The binder covers a largely helical face of a bacterial carrier domain-containing protein. Exposed leucine, isoleucine and valine side chains make up much of this surface, with charged residues and a short loop beside them.

Target sequence: MDDIYSNLLIIFSKVLKDENIELLPETTADDINGWDSLTNIRILVTIESEFNIKFNADEVSELKNIGELVENIKNKLN

Starting design, an 89-residue minibinder: MSEKEKKLRIAKFLLKIVIELRKYAKNGGNKNAKKYIKQLKFLEDVLKELIKEVEDEDDDDDDDEDEDFRRLARFLIRFIKELIKKIKQ

The two are predicted to dock like this:
Amino acid sequence: MDDIYSNLLIIFSKVLKDENIELLPETTADDINGWDSLTNIRILVTIESEFNIKFNADEVSELKNIGELVENIKNKLN
Amino acid sequence: MSEKEKKLRIAKFLLKIVIELRKYAKNGGNKNAKKYIKQLKFLEDVLKELIKEVEDEDDDDDDDEDEDFRRLARFLIRFIKELIKKIKQ
């Protein structure tokens, strides 16, 4: 759990070029400056590479917050 | 053709595909197509932003920008292929 959040923070900070990001389970795109449609795809592509997983079309548009993203990643790692 | 021109051609082609799929879904295609209107709108927005970003690139783009585009394009092509397959079910 902590390892996934730590890796996500690094990924989000790098892609969004913002070192002041906080990631909580309830955090959404509205809470983070610069998290728009294109940067969302960049984040997902980076997650796929870093965790060696693949997202499908249903998952990409249905994730509402960081908590859901983390749970999705956990499920794929298992 | 420059790398910038190749990238624009690819992104615009993918955008055209997504726009036509969304029109099909809105115009009463099949029941499965309606389920994916939201995902198709999302892809349309992504591709529009990607085109704007590529249009702003220097003529002498570096390898990192080209590799970034290739990663994004691969992901988007995979995503579009999945949607086409689901719509055809």

The binder meets the target with its second and third helices. All structures and binding outcomes here come from computed models, and none is measured. Each candidate carries one substitution and is compared with the parent, the best design up to that point.

The first candidate changes Leu83 to Val in the binder's third helix, where the leucine rests against target Ala57. The substitution makes predicted binding about the same, and the parent stays. The shorter valine only grazes Ala57, which suggests that this contact contributes little.

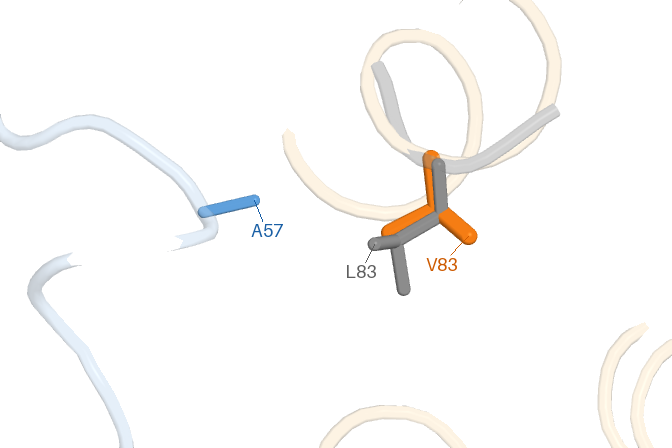
Leu83 to Val beside target Ala57, with the old side chain in gray, the new one in orange and target residues in blue. In every panel, a dashed line is a polar contact in that particular model; the description keeps to bonds found in a majority of the models.

Binder Arg78, in the same helix, forms a salt bridge with target Glu48 and a hydrogen bond to the backbone of Phe55, while lying near the like-charged Lys54. For Arg78 to Tyr, the computed verdict is a large loss. Tyrosine merely brushes target Phe55, Asn56 and Ala57, and binder Glu82 and Leu83 lose their contacts with Ala57. The ring probably gives up the arginine's polar bonds without packing well enough to replace them.

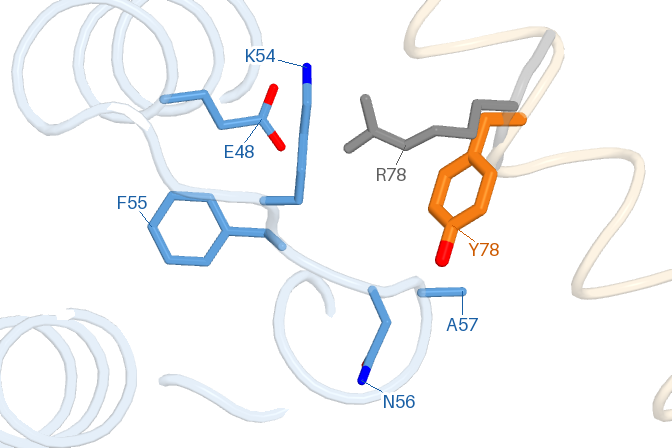
Arg78 to Tyr, with target Glu48 and the stretch from Lys54 to Ala57.

Arg78 to Ile replaces the same link to target Glu48 and Phe55 with a branched hydrocarbon. After this substitution, the predicted affinity is lower. Isoleucine makes no lasting contact with the target, apparently lacking both the reach and the polar groups to engage this site. Arg78 stays.

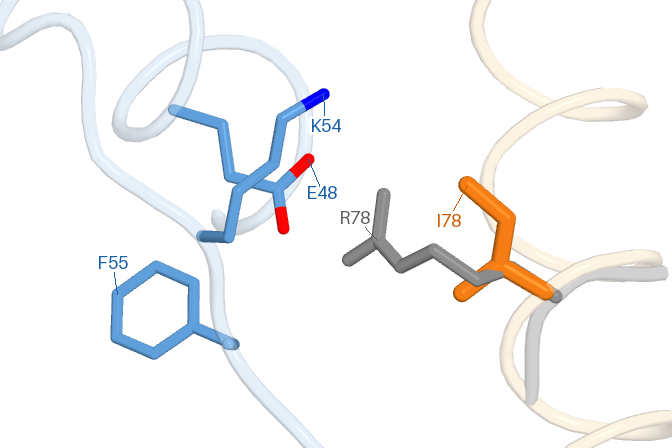
Arg78 to Ile, with target Glu48, Lys54 and Phe55.

Binder Glu82, a helical turn further on, lies against target Asn56 and hydrogen-bonds to the backbone of Ala57. With Glu82 to Gln, the modelled interface is likely as good as the parent's, and the parent is kept. Glutamine preserves the backbone bond and packs against Ala57, so the negative charge seems dispensable.

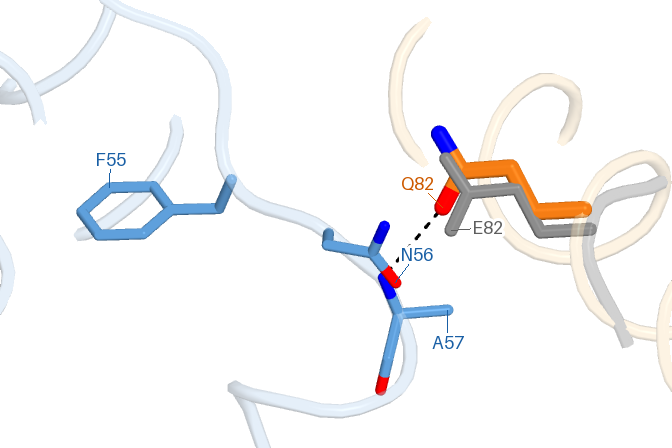
Glu82 to Gln, with target Phe55, Asn56 and Ala57.

Leu83 to Met puts a longer, more flexible side chain in place of the binder's contact with target Ala57. It makes no real difference to predicted binding and is not adopted. Like valine, methionine hardly reaches Ala57, again suggesting a loose, forgiving position.

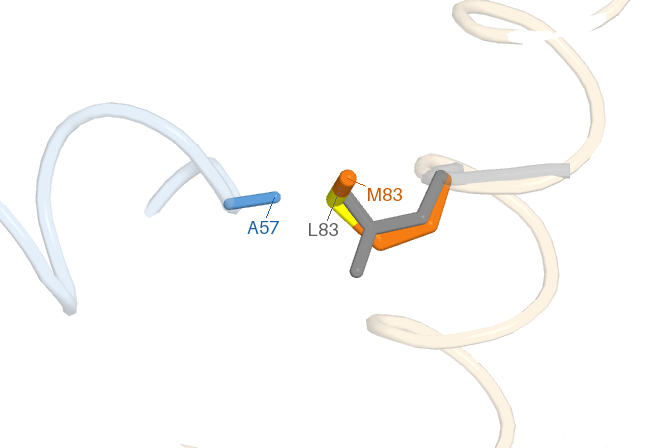
Leu83 to Met beside target Ala57.

In the binder's second helix, Leu50 packs against target Leu38. The prediction for Leu50 to Val is a loss. Valine scarcely meets Leu38, and binder Asp68 and Leu72 both lose contact with target Arg42. Leucine's extra length may help seat this end of the interface, so that shortening it disturbs the neighbouring helix too.

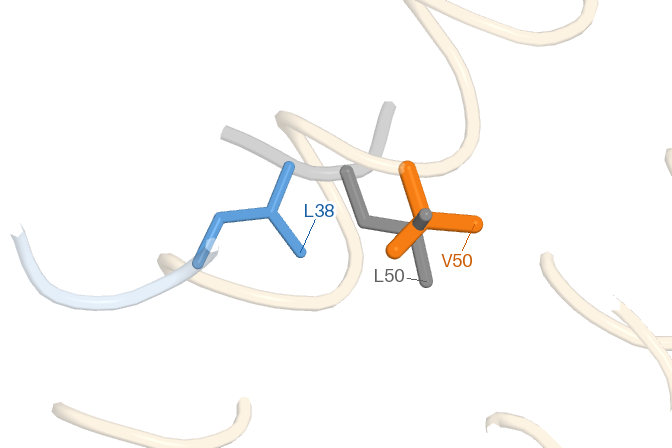
Leu50 to Val beside target Leu38.

Arg78 to Trp exchanges the binder's bonds to target Glu48 and Phe55 for a large aromatic side chain. Afterwards, the computed affinity is about the same, and the parent stands. Tryptophan lies against target Asn56, Ala57 and Val60, although binder Phe42 loses Val60 and Glu82 loses its backbone bond. The new packing plausibly offsets the lost interactions, something neither tyrosine nor isoleucine achieves.

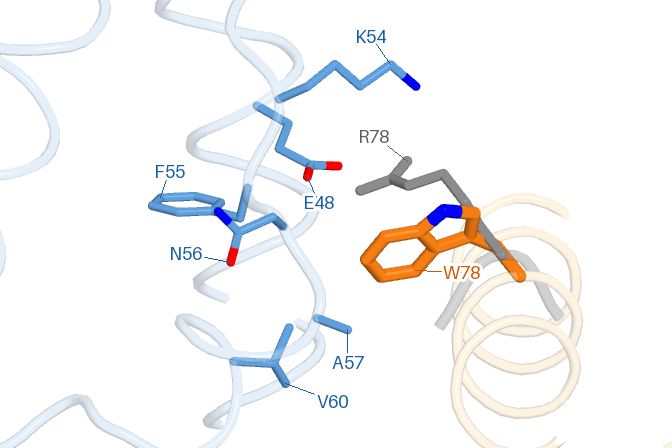
Arg78 to Trp, with target Glu48, Lys54, Phe55, Asn56, Ala57 and Val60.

Binder Asp68, in the third helix, forms a salt bridge with target Arg42. With Asp68 to Tyr, the modelled interface is likely far worse than the parent's. Tyrosine still hydrogen-bonds to Arg42 and packs against it, but it is neutral. The charge pairing appears to matter more here than simply touching the arginine.

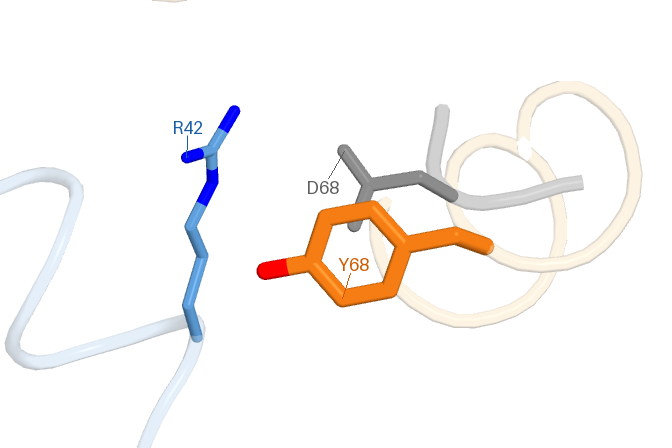
Asp68 to Tyr beside target Arg42.

Binder Glu49, in the second helix, rests on target Leu38. Glu49 to Leu makes predicted binding stronger, and this candidate becomes the parent. The new leucine packs against the same residue, so the likely difference is chemical. A nonpolar side chain suits Leu38 better than a carboxylate, which is costly to shield from water.

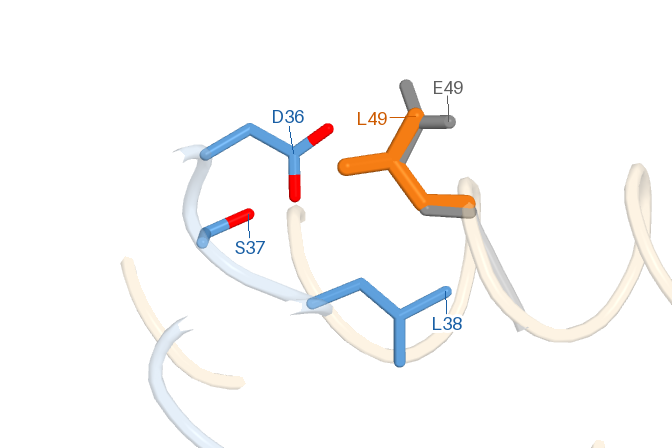
Glu49 to Leu, with target Asp36, Ser37 and Leu38.

Binder Phe75, in the third helix, spreads over target Ile41, Leu44, Val45 and Glu48. For Phe75 to Ile, the computed verdict is a gain, and the new parent carries both Leu49 and Ile75. Isoleucine packs only against Val45, while binder Gln39 gains packing and a backbone hydrogen bond with target Asp58, and binder Glu53 settles against Leu38. The smaller side chain may let the helices sit more comfortably on the target, improving contacts some distance away.

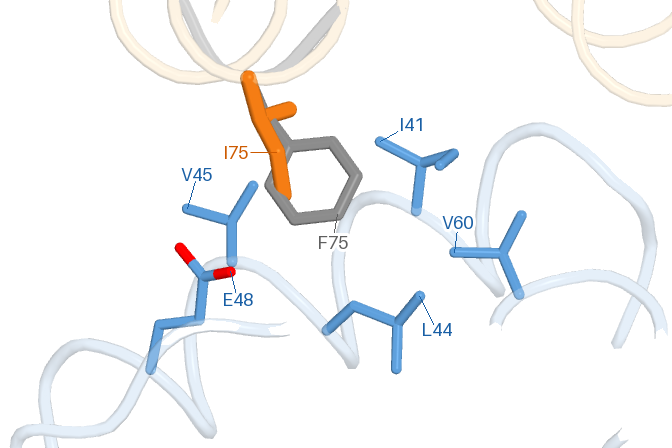
Phe75 to Ile, with target Ile41, Leu44, Val45, Glu48 and Val60.

Binder Asp64, in the acidic stretch of the third helix, has no persistent contact with the target. After Asp64 to Glu, the expected affinity is essentially unchanged, as is the parent. Glutamate also stays clear of the target and keeps the same charge, so there is probably little for the interface to respond to.

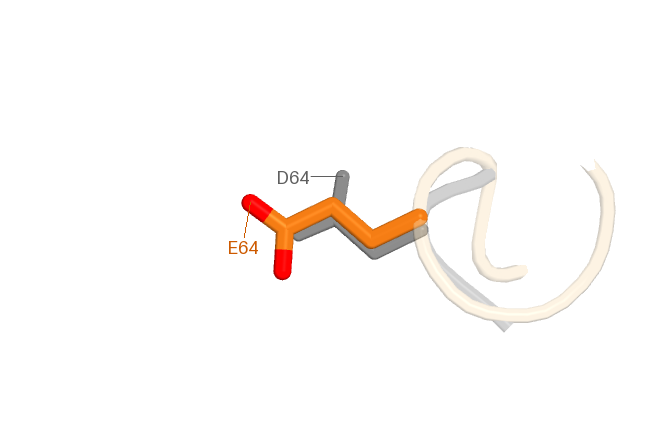
Asp64 to Glu, with no target residue near enough to be drawn.

Ile75 to Gly removes the binder side chain that now packs against target Val45. The modelled interface is likely worse than the parent's, so Ile75 stays. Glycine makes only glancing contact with Val45, and binder Leu49 and Arg78 lose packing against target Asp36 and Lys54, respectively. Glycine may leave a gap and loosen the helix. Taken with the phenylalanine result, this points to a medium-sized side chain at this position.

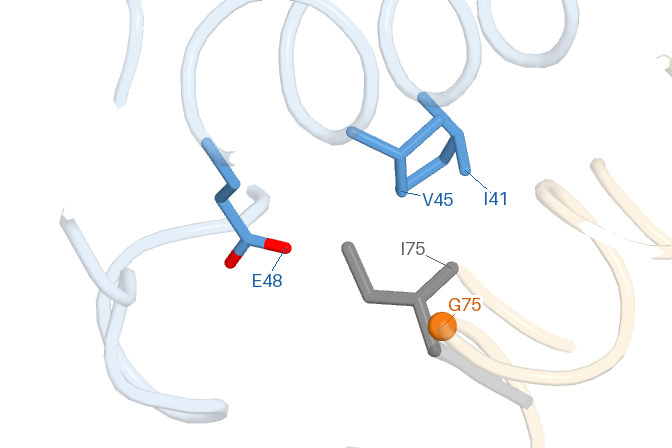
Ile75 to Gly, with target Ile41, Val45 and Glu48.

Binder Arg71, a turn earlier, also leans on target Val45. Arg71 to Asn leaves predicted binding about where it is, and the parent is retained. The shorter asparagine almost loses touch with Val45, implying that the arginine's packing adds little.

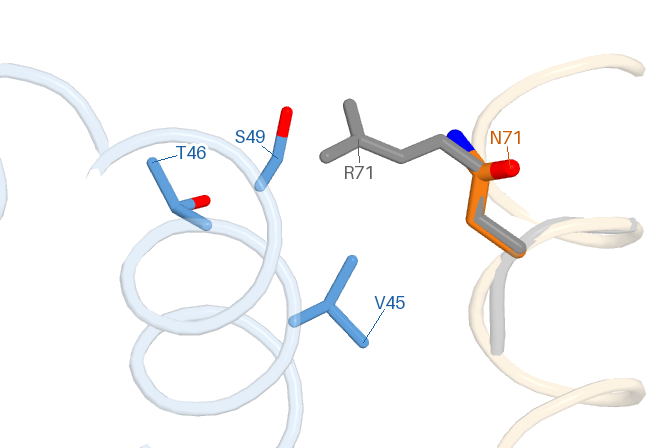
Arg71 to Asn, with target Val45, Thr46 and Ser49.

Binder Lys35 sits in the second helix without any consistent target contact. The prediction for Lys35 to Arg is neutral, and the substitution is not carried forward. Arginine does not engage the target either, which fits a like-for-like exchange outside the interface.

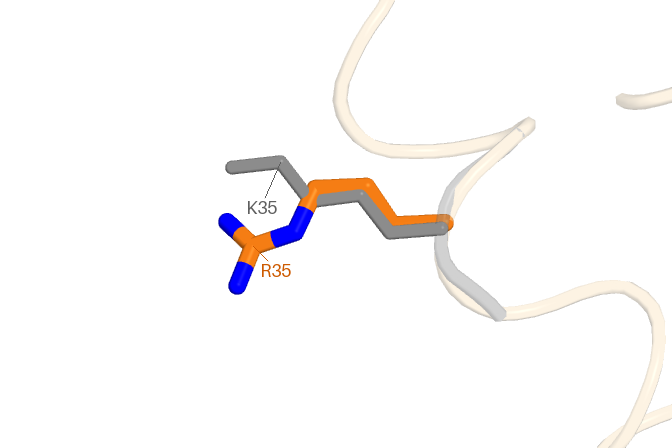
Lys35 to Arg, with no target residue close enough to appear.

Binder Phe42, in the second helix, covers target Ser37, Ile41 and Val60. After Phe42 to Val, the computed affinity is about the same, so the parent remains. Valine packs against target Val60 and Ser61, and binder Gln39 picks up contacts with both, while binder Leu49, Glu53 and Phe79 each give up some packing. The gains and losses may roughly cancel.

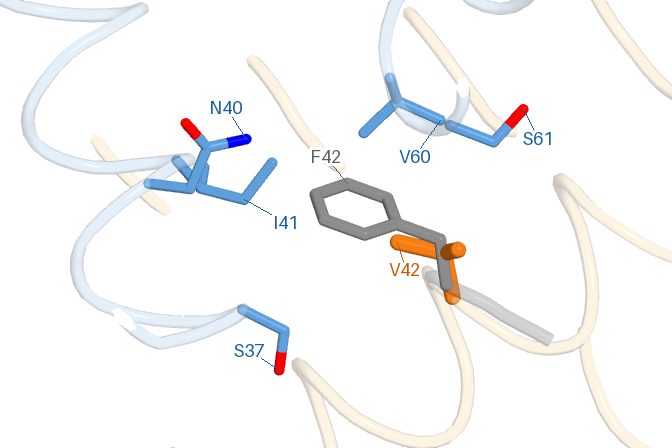
Phe42 to Val, with target Ser37, Asn40, Ile41, Val60 and Ser61.

In the current parent, binder Arg78 bonds to target Glu48 and Phe55 and also packs against Lys54. With Arg78 to Asp, the modelled interface is likely worse, and the arginine is kept. Aspartate forms a salt bridge with Lys54 but loses the other two partners. Binder Gln39 also lets go of target Asp58, and binder Glu82 ends up near that like charge. Pairing with the lysine seems too little compensation.

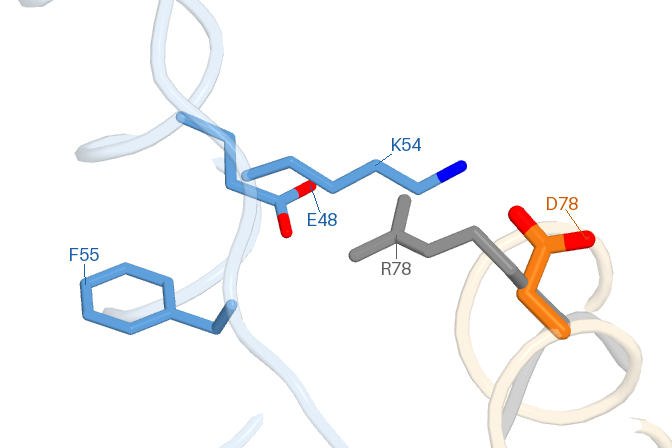
Arg78 to Asp, with target Glu48, Lys54 and Phe55.

Binder Glu82 now packs against target Ala57 as well as bonding to its backbone. Glu82 to Pro makes predicted binding weaker. Proline has no stable target contact, binder Leu83 loses Ala57, and binder Lys86 loses its salt bridge with Asp58. Unlike glutamine, proline cannot offer a side-chain hydrogen bond, and it probably distorts the end of the helix.

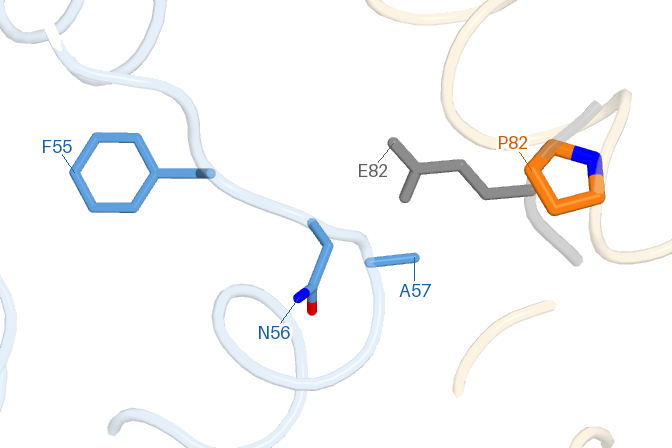
Glu82 to Pro, with target Phe55, Asn56 and Ala57.

The best design overall carries Glu49 to Leu and Phe75 to Ile. It is predicted to bind far better than the starting design, and its interface is modelled with confidence.

Final design: MSEKEKKLRIAKFLLKIVIELRKYAKNGGNKNAKKYIKQLKFLEDVLKLLIKEVEDEDDDDDDDEDEDFRRLARILIRFIKELIKKIKQ

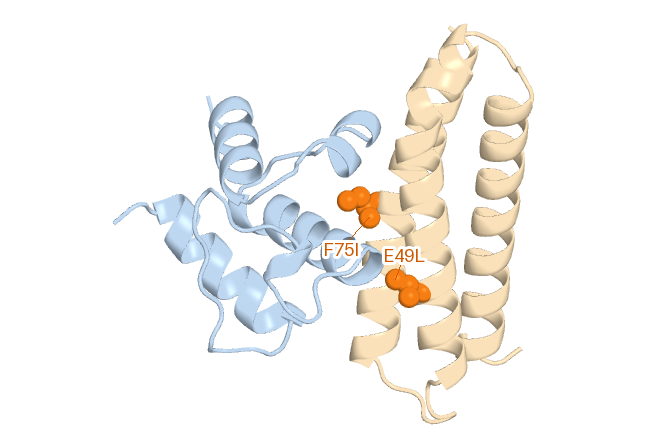
The whole final complex, with the target in pale blue, the binder in pale orange and the side chains that differ from the start as orange spheres.

The predictions favor a binder that covers target Leu38, Ile41, Val45 and Val60 with well-fitted nonpolar side chains. Around Leu38, they prefer leucine to glutamate at binder position 49 and to valine at 50. Over Val45, they prefer isoleucine at 75 to either phenylalanine or glycine. Binder Val46, Leu72 and Phe79 complete this patch in the models, though no candidate tests them.

Around the patch, the predictions favor specific polar partners: an acid at binder position 68 for target Arg42, an arginine at 78 to reach Glu48 and the Phe55 backbone, and glutamate or glutamine at 82 for the Ala57 backbone. Tryptophan is a comparable option at 78 in the starting design. Binder positions 35, 42, 64, 71 and 83 tolerate the substitutions tried. The choices to avoid, by these predictions, are tyrosine at 68, tyrosine, isoleucine or aspartate at 78, side chains too short to reach the target at 50 and 75, and proline at 82.